Substitutions in a minibinder against a Methylocystis copper-binding protein

The target is a copper-binding protein from Methylocystis, or possibly one domain of it.

Target sequence: MKTYRRRQMTASIALAVGLAAGAVARDKERPVGEAEGVIRGVDAQEHKLMITHGPISGGIDMPAMTMAFQVAPSVDLSSLEKGQSVKFTVTRDDKGRYVVTAISRQK

Starting binder sequence: QPFYDPGEEEPFFPDLDKEEFRRIMVEENREFARRISKKDPSFLRRLEELKRRAEGLSTREAQREYMRFFMGYFERYFGPQ

Predicted starting complex, target first:
């Protein structure tokens, strides 16, 4: 994996513009982070995704890394596959877990 | 604050065998590992110990141990305080 290609994945600011539900999600100190990444695994049973992502920015500060995320129940995982480039938003739930709240394929 | 709820089933990615999972976690966390190593000199040694120990684990257990290792360090150095 070339480090230069990860930089194009960090240009994720456009994801925040499309969130119609963002006004509802941000009213309770729920910071919203935005990032780009590549799907590494899908766990449909526990509703989780493994994503290699660039830096998360906005209301959440997370470095570029690979981690497993909880995914909000409203997000449809059936269209996501290993290797897909994605843009996503993430927040923290009431238990402090990082939850993907919106995700779309890039390109 | 825990990254994983202990009472929930931990994620398992059956399409990734131990070698591929190790490669992803190690290679695709290289920048993260560099940043942690500046804060904690024992990180790389502990990662090497994990890699050796994981060879004797099942694929499910190895995935769990790698995820706990990296998320534990994330929570310690970047998690909310």
């Amino acid at each position: 994996m070339k480090t230069y290609r990860r930089r194009q994945m960090t240009a994720s600011i456009a994801l925040a513009v499309g969130l119609a539900a963002g006004a509802v999600a941000r009213d309770k100190e729920r910071p919203v982070g935005e990032a780009e990444g590549v799907i590494r695994g899908v766990d449909a049973q526990e509703h989780k995704l493994m994503i290699t992502h660039g830096p998360i920015s906005g209301g959440i500060d997370m470095p570029a890394m690979t981690m497993a995320f909880q995914v909000a129940p409203s997000v449809d995982l059936s269209s996501l596959e290993k290797g897909q480039s994605v843009k996503f938003t993430v927040t923290r739930d009431d238990k402090g877990r990082y939850v993907v709240t919106a995700i779309s394929r890039q390109k | 604050q825990p990254f994983y709820d202990p009472g929930e089933e931990e994620p398992f990615f059956p399409d990734l065998d131990k070698e591929e999972f190790r490669r992803i976690m190690v290679e695709e966390n290289r920048e993260f590992a560099r940043r942690i190593s500046k804060k904690d000199p024992s990180f790389l040694r502990r990662l090497e110990e994990l890699k050796r120990r994981a060879e004797g684990l099942s694929t499910r257990e190895a995935q769990r141990e790698y995820m706990r290792f990296f998320m534990g360090y994330f929570e310690r150095y970047f998690g909310p305080q």

All structures and outcomes here were predicted by computer, and none has been checked by experiment.

1. The first candidate carried F13H and ranked far lower than its parent, the starting design. In the parent, the binder's loop residue Phe13 lay against target strand residues Gly41, Val42, Asp43, Leu49 and Met50. With histidine there, the binder could not be placed on the target with confidence. A smaller, more polar ring probably could not replace the phenyl group on this largely nonpolar patch. Phe13 stayed.

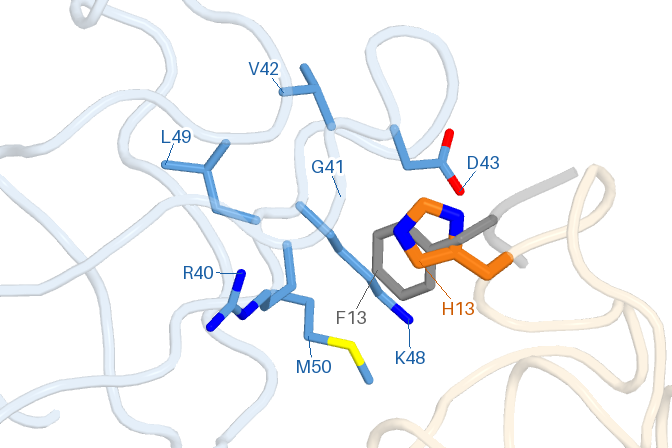
Close-up of F13H, with the old side chain in gray, the new one in orange, and target residues including Gly41, Asp43, Leu49 and Met50 in blue. In every panel, a dashed line is a polar contact in that particular model; the text goes by what most predictions agree on, which may be fewer bonds.

2. N29S, in the binder's first helix, left the ranking about the same. Asn29 had rested against target Met65 and Thr66 and hydrogen-bonded to the Thr66 backbone. Serine gave up the packing against Thr66 but kept the Met65 contact and the hydrogen bond, which suggests that a small polar side chain was enough. The parent was retained.

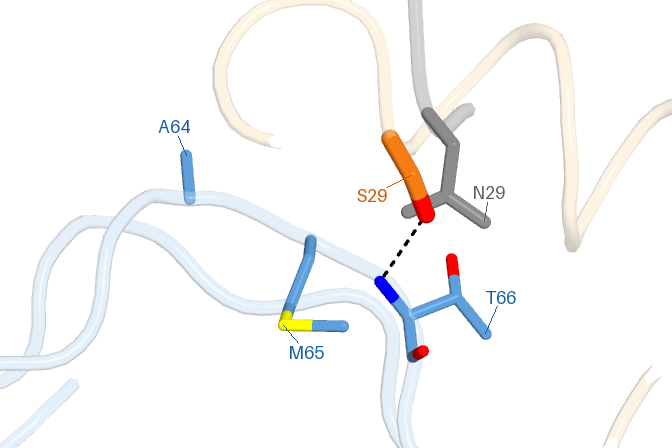
Close-up of N29S with target Ala64, Met65 and Thr66.

3. F74N, in the third helix, was predicted to destabilize the complex. Binder Phe74 had reached target Met62, Met65 and Tyr98, whereas asparagine reached only Met65. A short amide is a poor partner for methionines and an aromatic ring, and a new salt bridge from binder Glu75 to target Arg92 apparently did not compensate. The substitution was dropped.

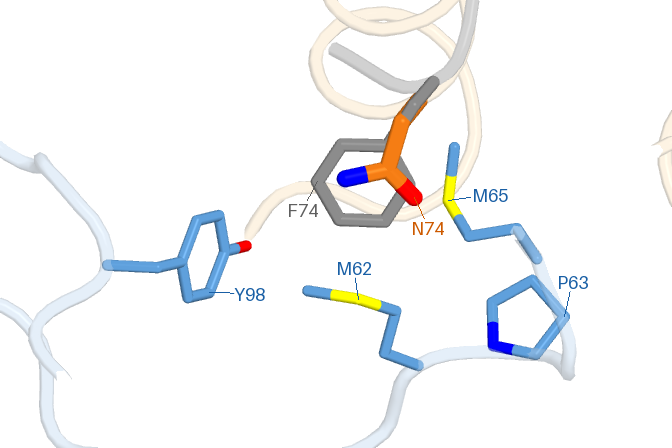
Close-up of F74N with target Met62, Pro63, Met65 and Tyr98.

4. With E9R, the candidate ranked level with the parent. The binder's loop residue Glu9 had sat close to the like charge of target Glu46. Arginine turned that pairing into a salt bridge, and its backbone hydrogen-bonded to target Lys48. Charge pairs exposed to water often contribute little, which may explain the lack of benefit. Glu9 was kept.

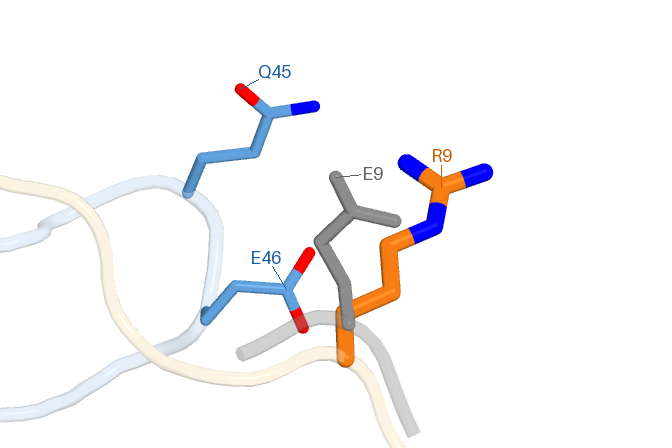
Close-up of E9R with target Gln45 and Glu46.

5. The candidate bearing E31A ranked higher. Neither glutamate nor alanine at this position in the binder's first helix made a lasting contact with the target, so the contacts do not explain the gain. Alanine favors helix formation and may have steadied the binder itself. This candidate became the parent.

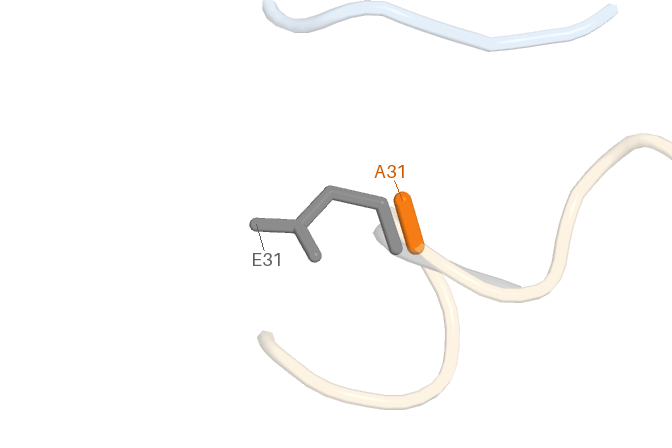
Close-up of E31A, with no target residue near enough to be drawn.

6. P6M and I24N, made together, were expected to hurt binding. Binder position 6, in a loop, stayed clear of the target with either residue. In the first helix, Asn24 kept the isoleucine's contacts with target Arg40 and Met50 and added a hydrogen bond from its backbone to Thr66. However, hydrogen bonds from binder Glu9, Phe12 and Glu28 to target Lys48, Asp43 and Thr52, respectively, disappeared. Neither substitution could be blamed individually, and both were discarded.

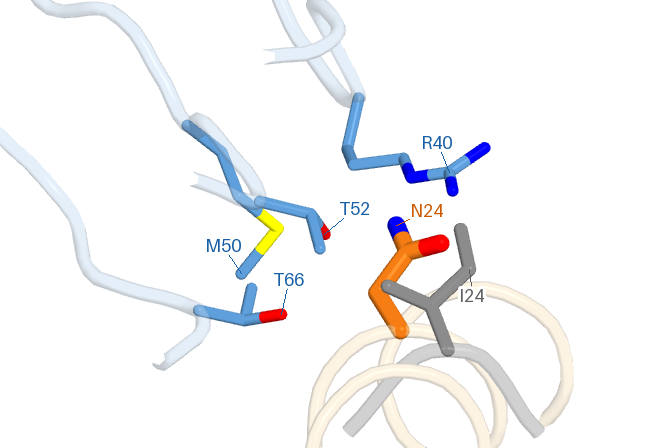
Close-up of I24N with target Arg40, Met50, Thr52 and Thr66.

7. F12T ranked worse than the parent. Binder Phe12 had hydrogen-bonded to target Asp43 through its backbone, while threonine only grazed that residue. Binder Glu9 also lost its bond to target Lys48, and Glu28 lost contact with target Thr52. Because the original bond came from the main chain, the phenyl ring may have mattered indirectly, by shaping the loop. Phe12 stayed.

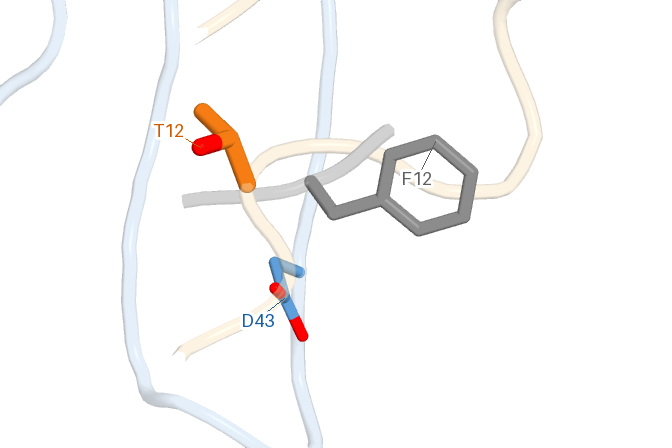
Close-up of F12T with target Asp43.

8. F21Y, in the first helix, also ranked lower. Both rings leaned on target Met50, and the added hydroxyl found no hydrogen-bond partner on the target. Binder Met67 gained contacts with the target's own Met67 and Ala68, while binder Glu28 lost its bond to target Thr52. The contacts give no clear cause, though a polar group may be unwelcome beside Met50. The parent was unchanged.

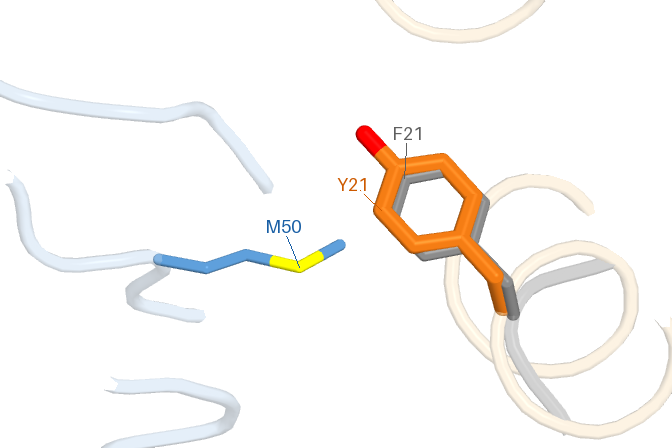
Close-up of F21Y with target Met50.

9. The pairing of I24N with M67Q was predicted to destabilize the complex greatly. Binder Asn24 still met target Arg40 and Met50, and position 67, in the binder's third helix, only brushed target Ala68 as either methionine or glutamine. Binder Glu28 lost its hydrogen bonds to target Thr52 and Thr66. Both candidates containing Asn24 had now ranked lower, hinting that a nonpolar residue suits this spot, although I24N was never tested alone. The pair was set aside.

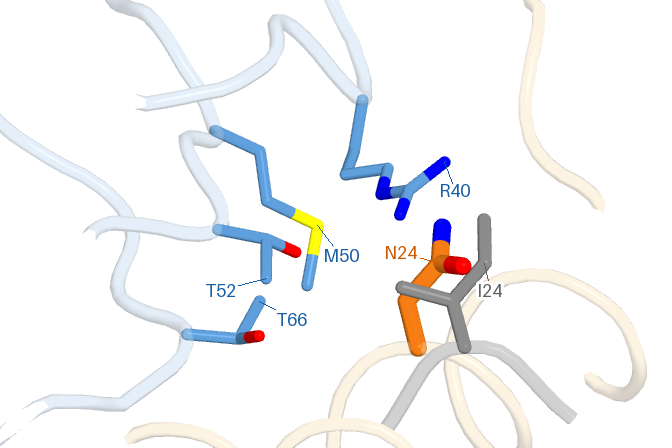
Close-up of I24N with target Arg40, Met50, Thr52 and Thr66.

10. F70T was expected to hurt binding. Phe70, in the binder's third helix, had only skimmed target Met65, and threonine made similarly faint contact with Met65 and Thr66. The clearer change was at binder Glu28, which lost its hold on target Thr52 and its backbone bond to Thr66. The large ring may have supported the binder's helices in their binding arrangement. Phe70 was retained.

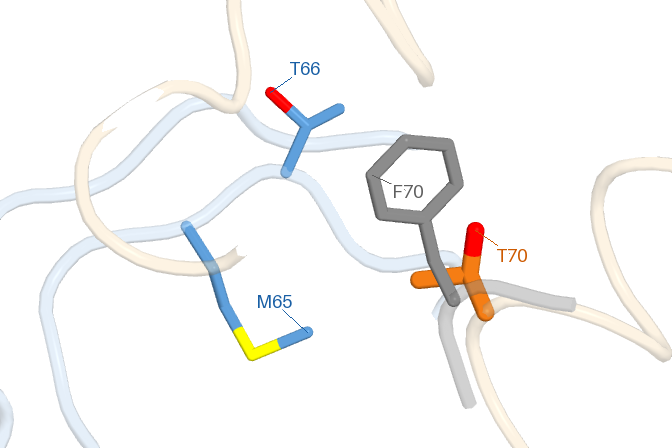
Close-up of F70T with target Met65 and Thr66.

11. Combining E28G with M67Q gave a candidate that ranked better. Glu28, in the binder's first helix, had formed a salt bridge with target Arg40 and both touched and hydrogen-bonded to Thr52. Glycine kept only the bond from its backbone to target Thr66. Binder Gln67 remained at the fringe of target Ala68, and binder Phe12 lost its bond to target Asp43. These losses do not explain the gain, and neither substitution was tested alone, but the glutamate's contacts were evidently dispensable here. Both substitutions passed into the new parent.

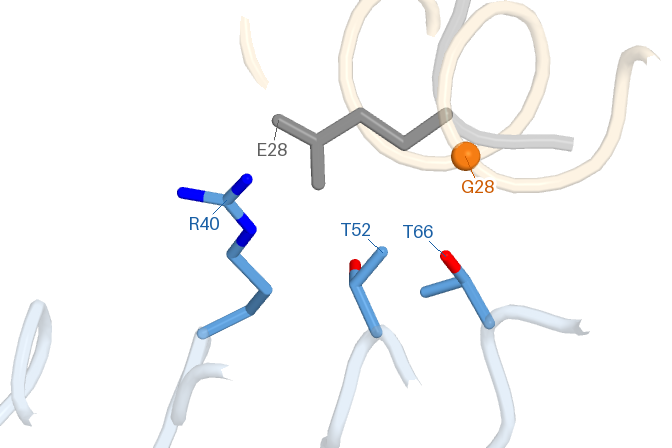
Close-up of E28G with target Arg40, Thr52 and Thr66.

12. P11L was predicted to stabilize the complex. Binder Pro11 had touched target Lys48 and Ala68, and leucine kept both while extending to Gln70. Next along the loop, the Phe12 backbone gained a hydrogen bond to target Lys48, and Phe13 came to rest against that lysine too. A longer nonpolar side chain and a freer backbone probably let the loop settle more closely on the strands. This candidate became the parent.

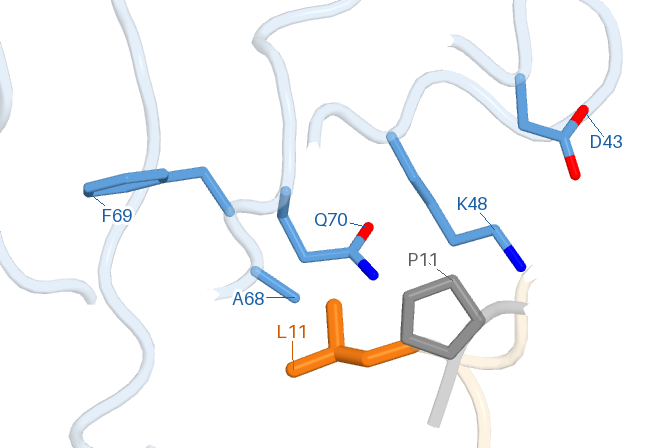
Close-up of P11L with target Asp43, Lys48, Ala68, Phe69 and Gln70.

13. The F13I candidate ranked far worse. In the parent, binder Phe13 contacted target Gly41, Asp43, Lys48, Leu49, Met50 and Ala68. Isoleucine held none of these steadily, and the binder shifted on the target, losing the bond from its Phe12 to Lys48 among other contacts. Nonpolar character alone seemed insufficient, as a branched side chain lacks the ring's reach and flat face. Phe13 stayed.

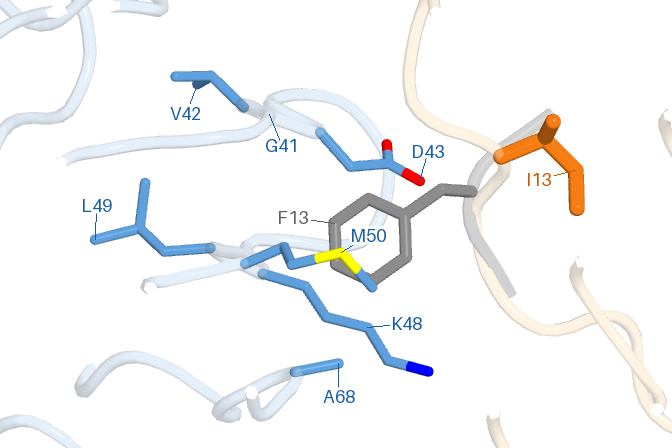
Close-up of F13I with target residues including Gly41, Asp43, Lys48, Leu49, Met50 and Ala68.

14. N29L ranked far below the parent. Binder Asn29 had lain against target Thr66 and hydrogen-bonded to its backbone, and with leucine no reliable binding arrangement emerged. Leucine is close to asparagine in size, but its side chain cannot form hydrogen bonds. Since serine had kept the bond and been tolerated, that bond is probably what this position supplies. The substitution was rejected.

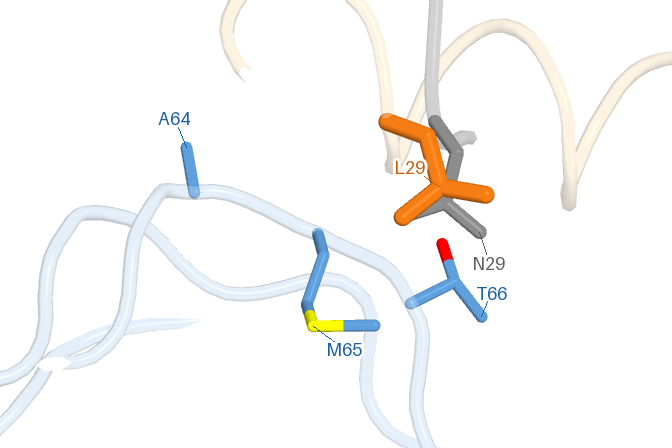
Close-up of N29L with target Ala64, Met65 and Thr66.

15. P80Y made no appreciable difference to the ranking. Pro80, near the binder's C-terminus, had only glancing contact with target Arg92, and tyrosine found no stable partner. This end of the chain seemed to contribute little, and the parent was kept.

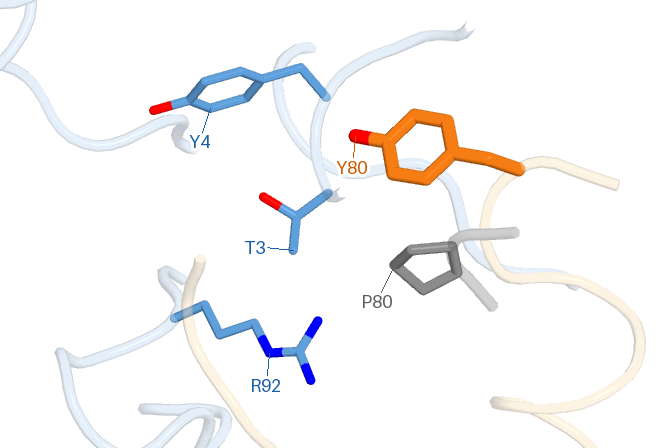
Close-up of P80Y with target Thr3, Tyr4 and Arg92.

16. F13Y was expected to hurt binding severely. Tyrosine kept the phenylalanine's contacts with target Gly41 and Met50 but lost Asp43, Lys48, Leu49 and Ala68, and the backbone bond from binder Phe12 to Lys48 went too. The site probably could not accommodate the hydroxyl. Together with the histidine and isoleucine results, this pointed to a need for both the shape and the nonpolar surface of phenylalanine. The parent stood.

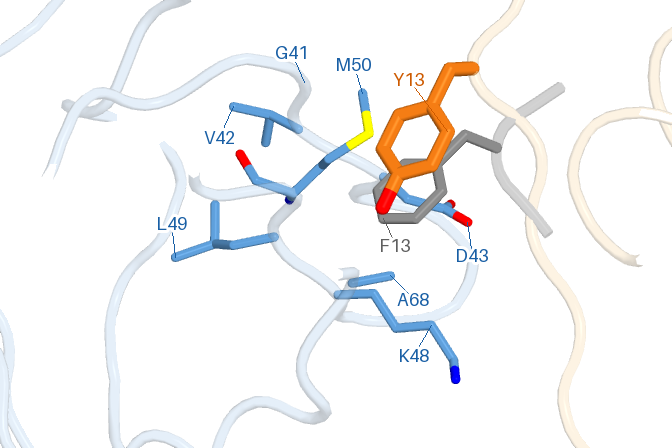
Close-up of F13Y with target residues including Gly41, Asp43, Lys48, Leu49, Met50 and Ala68.

The best design overall was candidate 12, carrying P11L, E28G, E31A and M67Q. It ranked far higher than the starting design, and its interface was predicted with confidence.

Final binder sequence: QPFYDPGEEELFFPDLDKEEFRRIMVEGNRAFARRISKKDPSFLRRLEELKRRAEGLSTREAQREYQRFFMGYFERYFGPQ

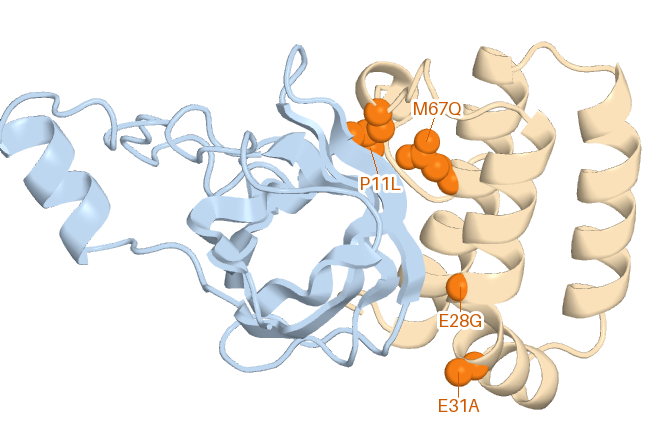
The final complex, with the target in pale blue, the binder in pale orange, and side chains that differ from the start as orange spheres.

Against this target, the predictions favor a binder that covers nonpolar surface and makes well-placed hydrogen bonds involving the backbone. In the binder's loop, they favor phenylalanine at position 13, against the target strands around Gly41 and Met50, with Phe12 beside it and Leu11 reaching toward target Gln70. In the first helix, they favor nonpolar Phe21 and probably Ile24 on target Met50, and a small hydrogen-bonding residue, asparagine or serine, at position 29 facing the target's Thr66 backbone. In the third helix, they favor a large nonpolar ring at position 74, among target Met62, Met65 and Tyr98. Binder Met25, Phe32, Met71 and Phe78 extended the modelled nonpolar contact but were never varied.

Away from the main contacts, the predictions favor Ala31 and Phe70, while Gly28 and Gln67 are supported only as a pair. Salt bridges appeared to matter less: adding one to target Glu46 brought no gain, and the one to target Arg40 could be given up. The changes to avoid are replacing binder Phe13, even with a similar residue, removing the hydrogen-bonding group at position 29, and putting polar side chains in place of the phenylalanines at 12, 21, 70 and 74.